Antibody Fv variants against an Orange domain-containing protein

A methionine on one of the target's helices was the landmark of this site, with side chains from both chains of the starting antibody gathered around it. The target was an Orange domain-containing protein, possibly a single domain of it. All structures and outcomes here were computed, and none was tested experimentally.

Target sequence: MNELVSRIAEKVGIEPEVAEKAVGMMLGFLQREAADGPVAKMIEAIPGAMDLVARYNGEGEGKGLLGGLMSAIGGGGIMGLGQQLMAQGLGMGEITTLAKETIVVAREYAGDEAVDEVVASVPGLSQFV

Starting Fv: VH: QVQLQESGPGLVKPSETLSLTCTVSGFSDSDEYYHWVRQAPGKGLEWLGVIQPDWFTYYNTPFTSRLTISVDTSKNQFSLKLSSVTAADTAVYYCARNYFITELHWGQGTLVTVSS VL: EIVLTQSPDFQSVTPKEKVTITCRASQSVKDLLHWYQQKPDQSPKLLIKHATTLASGIPSRFSGSGSGTDFTLTINSLEAEDAATYYCQQGRLLPYTFGQGTKLEIK

Predicted structure:
Amino acid sequence: MNELVSRIAEKVGIEPEVAEKAVGMMLGFLQREAADGPVAKMIEAIPGAMDLVARYNGEGEGKGLLGGLMSAIGGGGIMGLGQQLMAQGLGMGEITTLAKETIVVAREYAGDEAVDEVVASVPGLSQFV
Amino acid sequence: QVQLQESGPGLVKPSETLSLTCTVSGFSDSDEYYHWVRQAPGKGLEWLGVIQPDWFTYYNTPFTSRLTISVDTSKNQFSLKLSSVTAADTAVYYCARNYFITELHWGQGTLVTVSS
Amino acid sequence: EIVLTQSPDFQSVTPKEKVTITCRASQSVKDLLHWYQQKPDQSPKLLIKHATTLASGIPSRFSGSGSGTDFTLTINSLEAEDAATYYCQQGRLLPYTFGQGTKLEIK
Repeated sequence: MNELVSRIAEKVGIEPEVAEKAVGMMLGFLQREAADGPVAKMIEAIPGAMDLVARYNGEGEGKGLLGGLMSAIGGGGIMGLGQQLMAQGLGMGEITTLAKETIVVAREYAGDEAVDEVVASVPGLSQFV
Repeated sequence: QVQLQESGPGLVKPSETLSLTCTVSGFSDSDEYYHWVRQAPGKGLEWLGVIQPDWFTYYNTPFTSRLTISVDTSKNQFSLKLSSVTAADTAVYYCARNYFITELHWGQGTLVTVSS
Repeated sequence: EIVLTQSPDFQSVTPKEKVTITCRASQSVKDLLHWYQQKPDQSPKLLIKHATTLASGIPSRFSGSGSGTDFTLTINSLEAEDAATYYCQQGRLLPYTFGQGTKLEIK
């Protein structure tokens, strides 16, 4: 069981399937937008995170979620991610809690240095620390 | 004490832009959400939109083409611009704020009349 | 968009009676449902936050109950100053929405 998804689902108060997709979307966004070295360290350190990125930013049936997700999020920065998460049925309170708890878990596994570099490299992400 | 105060012209001509400012005591641009809500005479409450400074804005669907909400953190203010107004935009306009989608805390409201 | 439907739209009530106002949401808003009282020429005043929590300074004759889609505001032993319009508001999803309002008058 993925600890990050489990903690997000519990902390946010949403179904595990919704949490899994949202986490995958957020991690994929960070992989595209954050500094390559620090984000790679962070994702490698979190158990199961690489699989989540692949599942929700990769192919399932041709160009499924990856094609649509990459097109929508890559153009809008962190506001674009927020709007895409709202399209998945999340409210602003849920998105905020998801972002904050993801950062908490990332620090526990990847350490503060890597996470601080990721946060510094993405405009607007520091609001969630 | 009043923590939110609307200001701006009370009379706007049709087809022009309605422009209001809300001054906020204790302004925070990272933790609080700033809203505009209106109420036409004798009608219910209508939520217009929200801003969280620098990174998030959302407008209610009927207003997406006419509404702009903006923030000036140096003045502890956020603003409403509604373009191409008609008599249907006559209302009391309220600014409001909340924290993490909590309950709204309202300003006093200001009546804006759209008339020739 | 989440539609909030209040019942009744209007009620004329005798002082000291118990008044019940309902709010039904078209989909779950969890406990992110708030109640406001509005008197003429005033801004809305918070009564109940998060479905059940009495706001600071509000008399204990006001109470709220419910979660998910079905919510109730109760005024136990109505007083004359309670004549007003009451609104529910959901804060779970954008756009925020309000009920159509319930107007209470004193007989």

Numbering runs sequentially along each chain. Antibody residues are marked VH or VL, and unmarked residues belong to the target.

Round 1. VL Leu94Asn replaced a CDR-L3 leucine that rested against that methionine, Met92. The variant scored far below the starting sequence and had no reliable pose. A polar amide was probably a poor partner for the greasy methionine side chain.

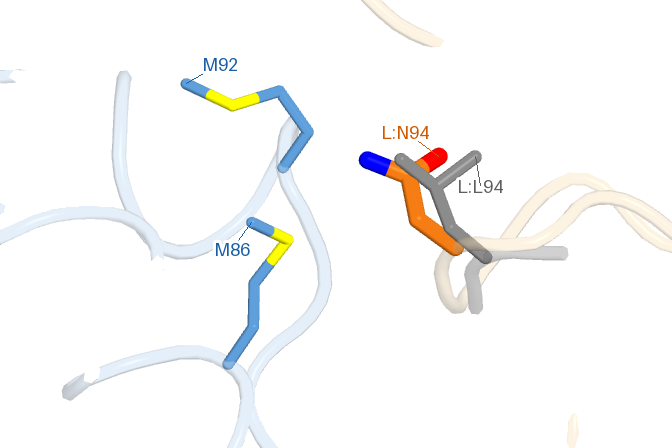
VL Leu94Asn near Met86 and Met92, with the old side chain gray, the new one orange and target residues blue. Only one of the repeated predictions is pictured each time, with dashes for its possible hydrogen bonds; the text follows the consensus of the predictions, so the two can differ.

Round 2. VH Tyr33Leu + Tyr58Phe changed two tyrosines. The first, in CDR-H1, lay against Met92 and hydrogen-bonded to Thr96, while the second, in CDR-H2, contacted Met86. Predicted binding was greatly reduced, and the complex could not be placed with confidence. Losing the ring or either hydroxyl may have mattered, but the mutations were not separated.

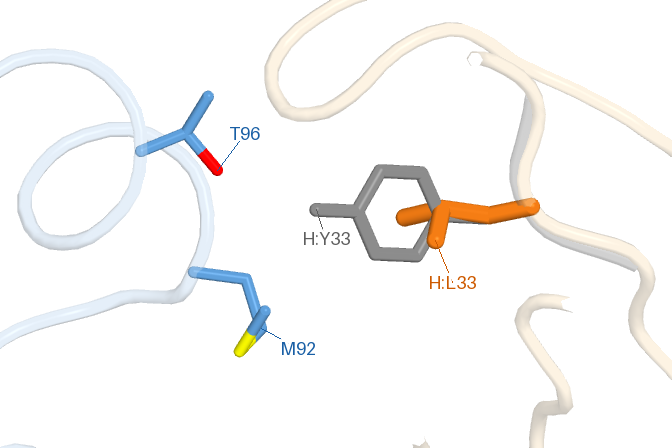
VH Tyr33Leu laid onto the parent pose, with Met92 and Thr96.

Round 3. VH Ile101Asp put an acid in CDR-H3, where isoleucine had leaned on Gly93. It scored above the parent sequence and was carried forward. The aspartate only grazed Gly93, while VH Thr57 gained a backbone hydrogen bond to Gln83. Removing hydrophobic bulk may have let the Fv settle differently, though the local contact did not explain the gain.

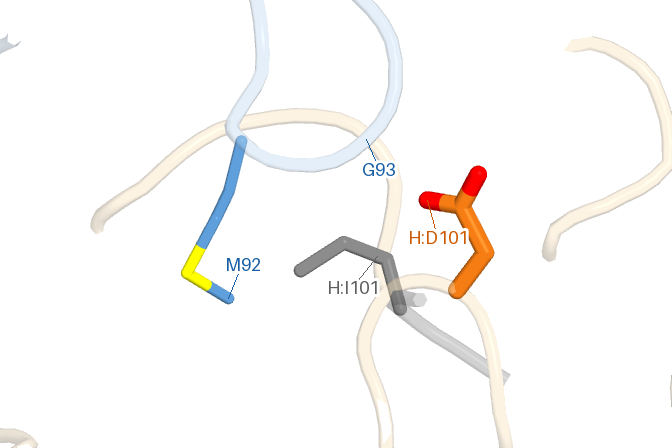
VH Ile101Asp beside Met92 and Gly93.

Round 4. VH Phe100Trp + VL Leu93Ser enlarged a CDR-H3 ring that covered Gly93 and Thr96, and shortened a CDR-L3 leucine that brushed the Gly89, Leu90 and Gly91 loop. The pair scored far below the parent sequence. No dependable pose emerged. Crowding by tryptophan and loss of the leucine's nonpolar surface were both plausible causes.

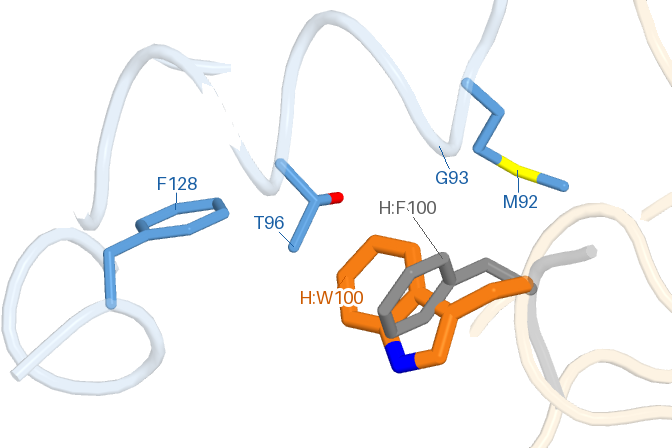
VH Phe100Trp laid onto the parent pose, with Met92, Gly93, Thr96 and Phe128.

Round 5. VH Asp54Ile + VL Arg92Tyr removed two charges: a CDR-H2 aspartate in light contact with Gln127, and a CDR-L3 arginine salt-bridged to Glu94. Predicted binding was sharply reduced, leaving the pose uncertain. Tyrosine cannot form that salt bridge, a likely cost, although isoleucine beside the polar Gln127 could also have contributed.

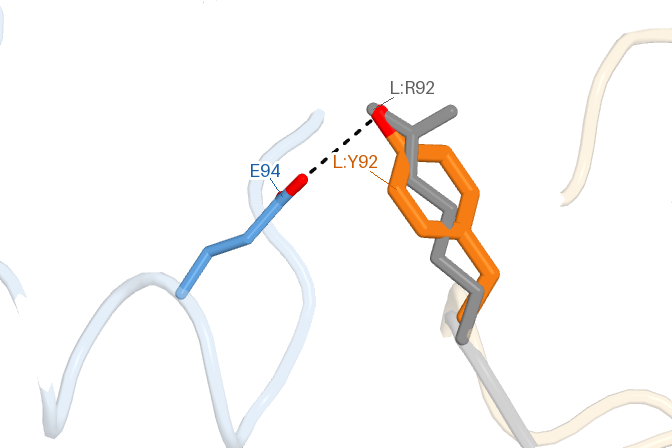
VL Arg92Tyr beside Glu94.

Round 6. VL Leu93Asn placed an amide where leucine had skimmed the target loop from Gly89 to Gly91. It scored far below the parent sequence, with no trustworthy pose. Such faint contacts did not explain so large an effect; the leucine may have helped to shape CDR-L3.

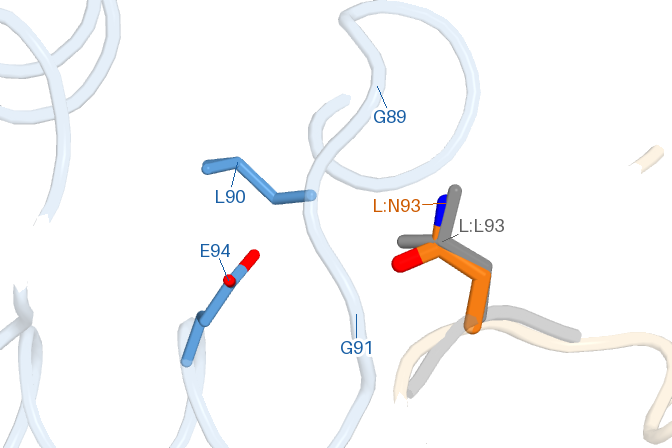
VL Leu93Asn laid onto the parent pose, with Gly89, Leu90, Gly91 and Glu94.

Round 7. VH Gln52Leu exchanged a CDR-H2 glutamine that just reached Gln127 for a nonpolar residue. Predicted binding was much reduced, and no clear binding mode remained. The position may have needed a polar group, either to suit the surroundings of Gln127 or to support its own loop.

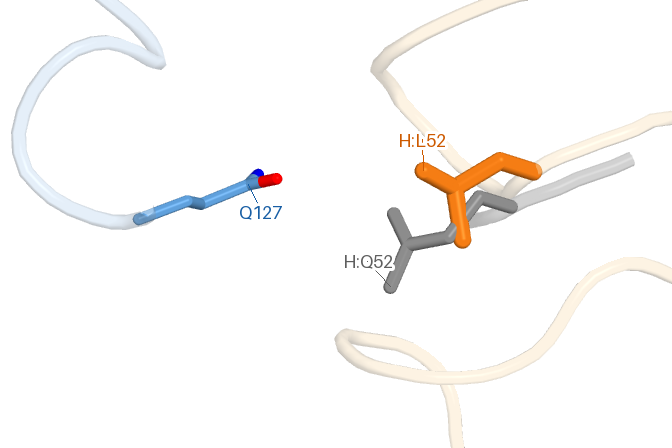
VH Gln52Leu beside Gln127.

Round 8. VH Thr57Gln lengthened the CDR-H2 residue that made a backbone hydrogen bond to Gln83. Predicted binding was essentially unchanged, so the parent sequence stayed. The glutamine lacked that bond and made glancing contact with Met79 and Gln83, suggesting that the bond was dispensable or its loss was offset.

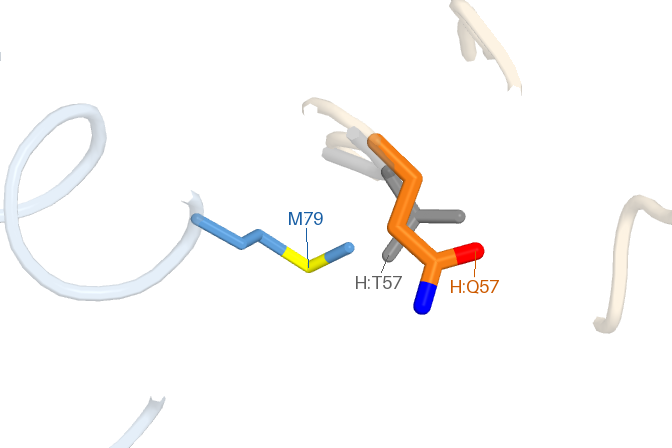
VH Thr57Gln beside Met79.

Round 9. VH Gln52Asn + Asp54Asn altered two CDR-H2 residues that each lightly touched Gln127. Predicted binding was improved, and both mutations entered the parent sequence. VH Asn52 kept its faint contact, while VH Asn54 formed a hydrogen bond to Gln127 and VH Trp55 lost its own. A neutral amide, able to donate as well as accept, may have suited Gln127 better than a carboxylate, but neither mutation was tried alone.

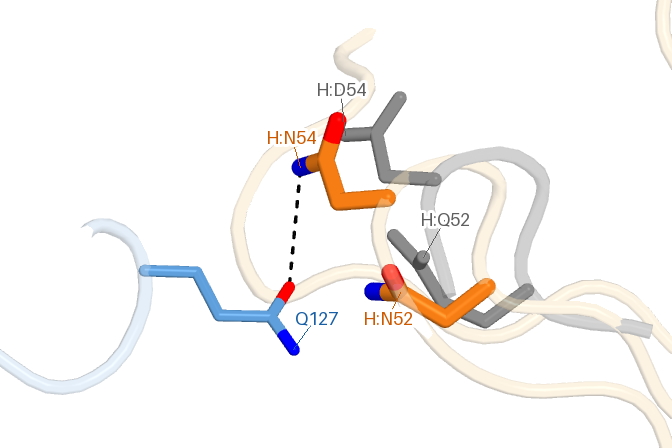
VH Gln52Asn + Asp54Asn beside Gln127.

Round 10. VH Phe56Ile swapped a CDR-H2 ring lying on Met86 for a branched aliphatic side chain. The variant scored about level with the parent sequence and was not kept. Isoleucine contacted both Met86 and Met92, VH Asn54 packed against Gln127, and VH Trp55 traded Ile78 for Gly82 and Ile95. The flexible methionines apparently accommodated either hydrophobic shape.

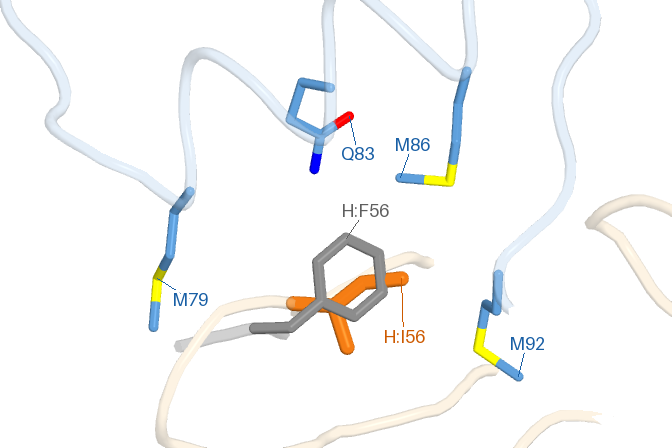
VH Phe56Ile among Met79, Gln83, Met86 and Met92.

Round 11. VL Leu93Asn was tried again in the current parent sequence, where the leucine now sat against Leu90. Once more predicted binding was greatly reduced and the pose was unresolved. The result in two backgrounds suggested a need for nonpolar bulk beside this target loop.

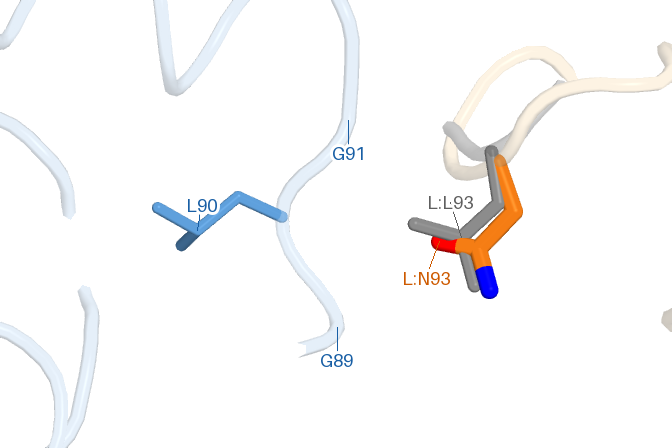
VL Leu93Asn laid onto the parent pose, with Gly89, Leu90 and Gly91.

Round 12. VH Tyr33Arg introduced a positive charge in place of the ring resting on Met92. It scored far below the parent sequence and gave no convincing pose. Methionine often packs well against aromatic rings, and a preference for one here would also fit the leucine variant of round 2.

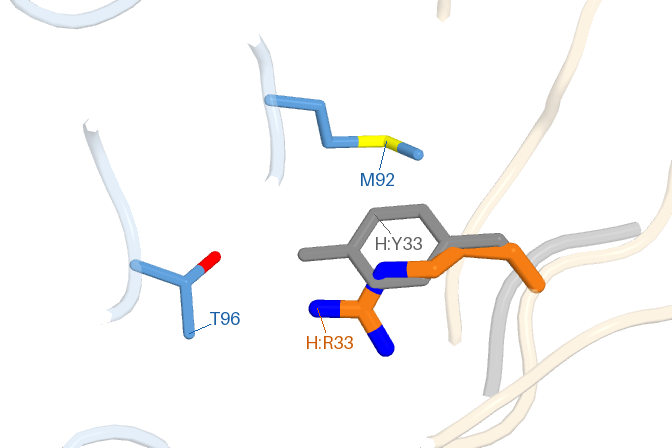
VH Tyr33Arg laid onto the parent pose, with Met92 and Thr96.

Round 13. VH Phe100Val shrank the CDR-H3 side chain that lay over Gly93 and Thr96. This variant scored above the parent sequence and replaced it. Valine packed against Met92, and VH Asp31 gained a hydrogen bond to Gln127. Meanwhile VL Lys30 lost its bond to the Gly13 backbone, and VL Leu93 its packing against Leu90. A compact hydrophobic residue probably fitted this helix better, consistent with the tryptophan variant of round 4.

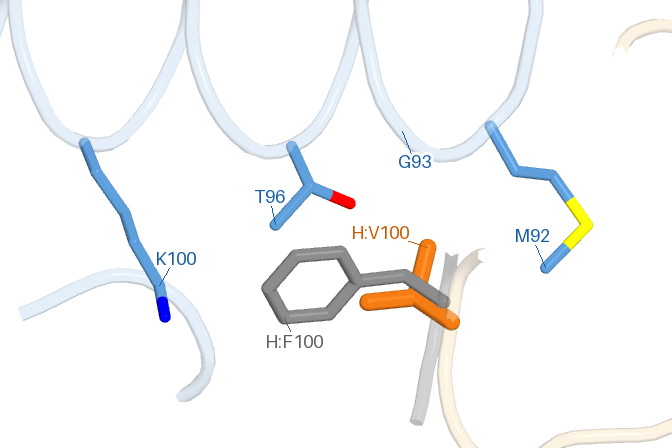
VH Phe100Val with the target's Met92, Gly93, Thr96 and Lys100.

Round 14. VH Asn54Glu + Asp101Glu replaced the asparagine hydrogen-bonded to Gln127 and the aspartate that grazed Gly93. Predicted binding was reduced by a wide margin. VH Glu54 lay against Gln127 without the bond, and VH Glu101 had no lasting target contact. VH Ser30 and VH Asp31 lost their bonds to Gln127 and VH Val100 its packing on Met92, although VL Lys30 regained its bond to Gly13. The longer acids may have unsettled the network around Gln127, but their separate effects were unknown.

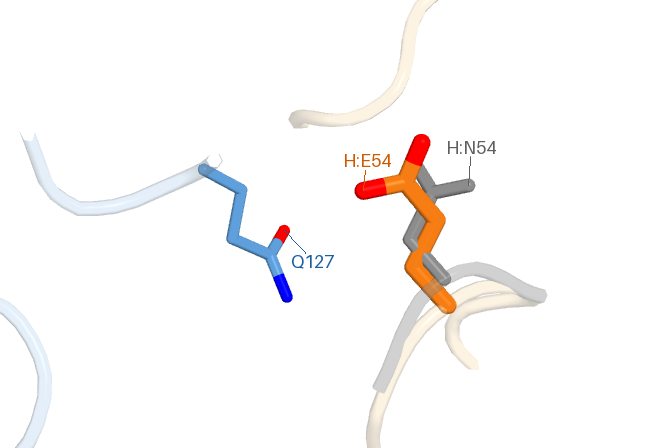
VH Asn54Glu beside Gln127.

Round 15. VH Ser30Thr added a methyl group to a CDR-H1 residue with a backbone hydrogen bond to Gln127. Predicted binding stayed about the same, and serine was retained. Threonine only brushed Gln127, and the bond from VH Asp31 also disappeared, so these two bonds probably contributed little.

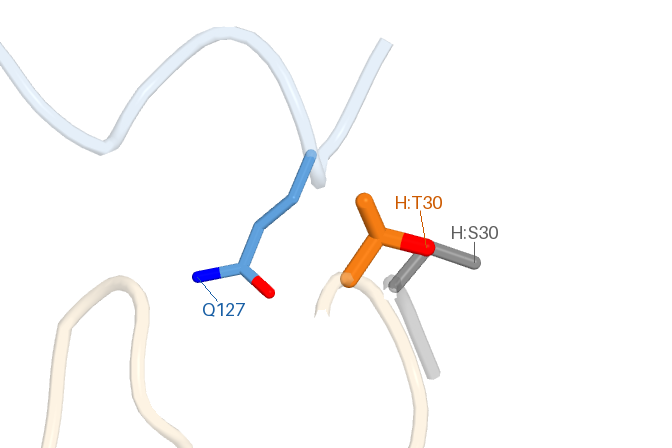
VH Ser30Thr beside Gln127.

The best design was that of round 13, carrying VH Gln52Asn + Asp54Asn + Phe100Val + Ile101Asp. It scored far above the start, with a confidently predicted interface.

Final Fv: VH: QVQLQESGPGLVKPSETLSLTCTVSGFSDSDEYYHWVRQAPGKGLEWLGVINPNWFTYYNTPFTSRLTISVDTSKNQFSLKLSSVTAADTAVYYCARNYVDTELHWGQGTLVTVSS VL: EIVLTQSPDFQSVTPKEKVTITCRASQSVKDLLHWYQQKPDQSPKLLIKHATTLASGIPSRFSGSGSGTDFTLTINSLEAEDAATYYCQQGRLLPYTFGQGTKLEIK

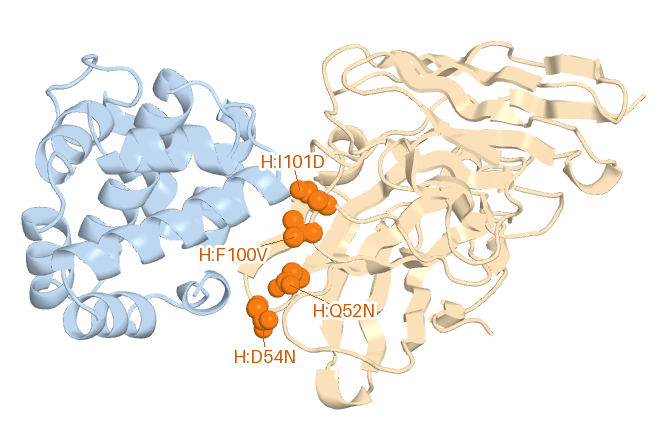
The whole final complex, with the target pale blue, the Fv pale orange and side chains that differ from the start as orange spheres.

Overall, the predictions favored a hydrophobic enclosure around Met92 and Met86: an aromatic ring at VH 33, leucine at VL 94, phenylalanine or isoleucine at VH 56, and a compact valine at VH 100. VH Tyr58 also covered Met86, while VH Trp55, never varied, lay against Ile78, Gly124, Gln127 and Phe128.

Around this core they favored the pair of asparagines at VH 52 and VH 54 facing Gln127, aspartate over isoleucine at VH 101, and leucine at VL 93 despite its sparse contacts. VL Lys30 and VL Arg92 supplied positive partners for Glu94, and VH 30 and VH 57 each tolerated the substitution tried. The predictions argued against asparagine at VL 93 or VL 94, arginine at VH 33 and leucine at VH 52. On evidence from paired mutations only, they also disfavored a larger ring at VH 100, loss of the charge at VL 92, and glutamates at VH 54 and VH 101.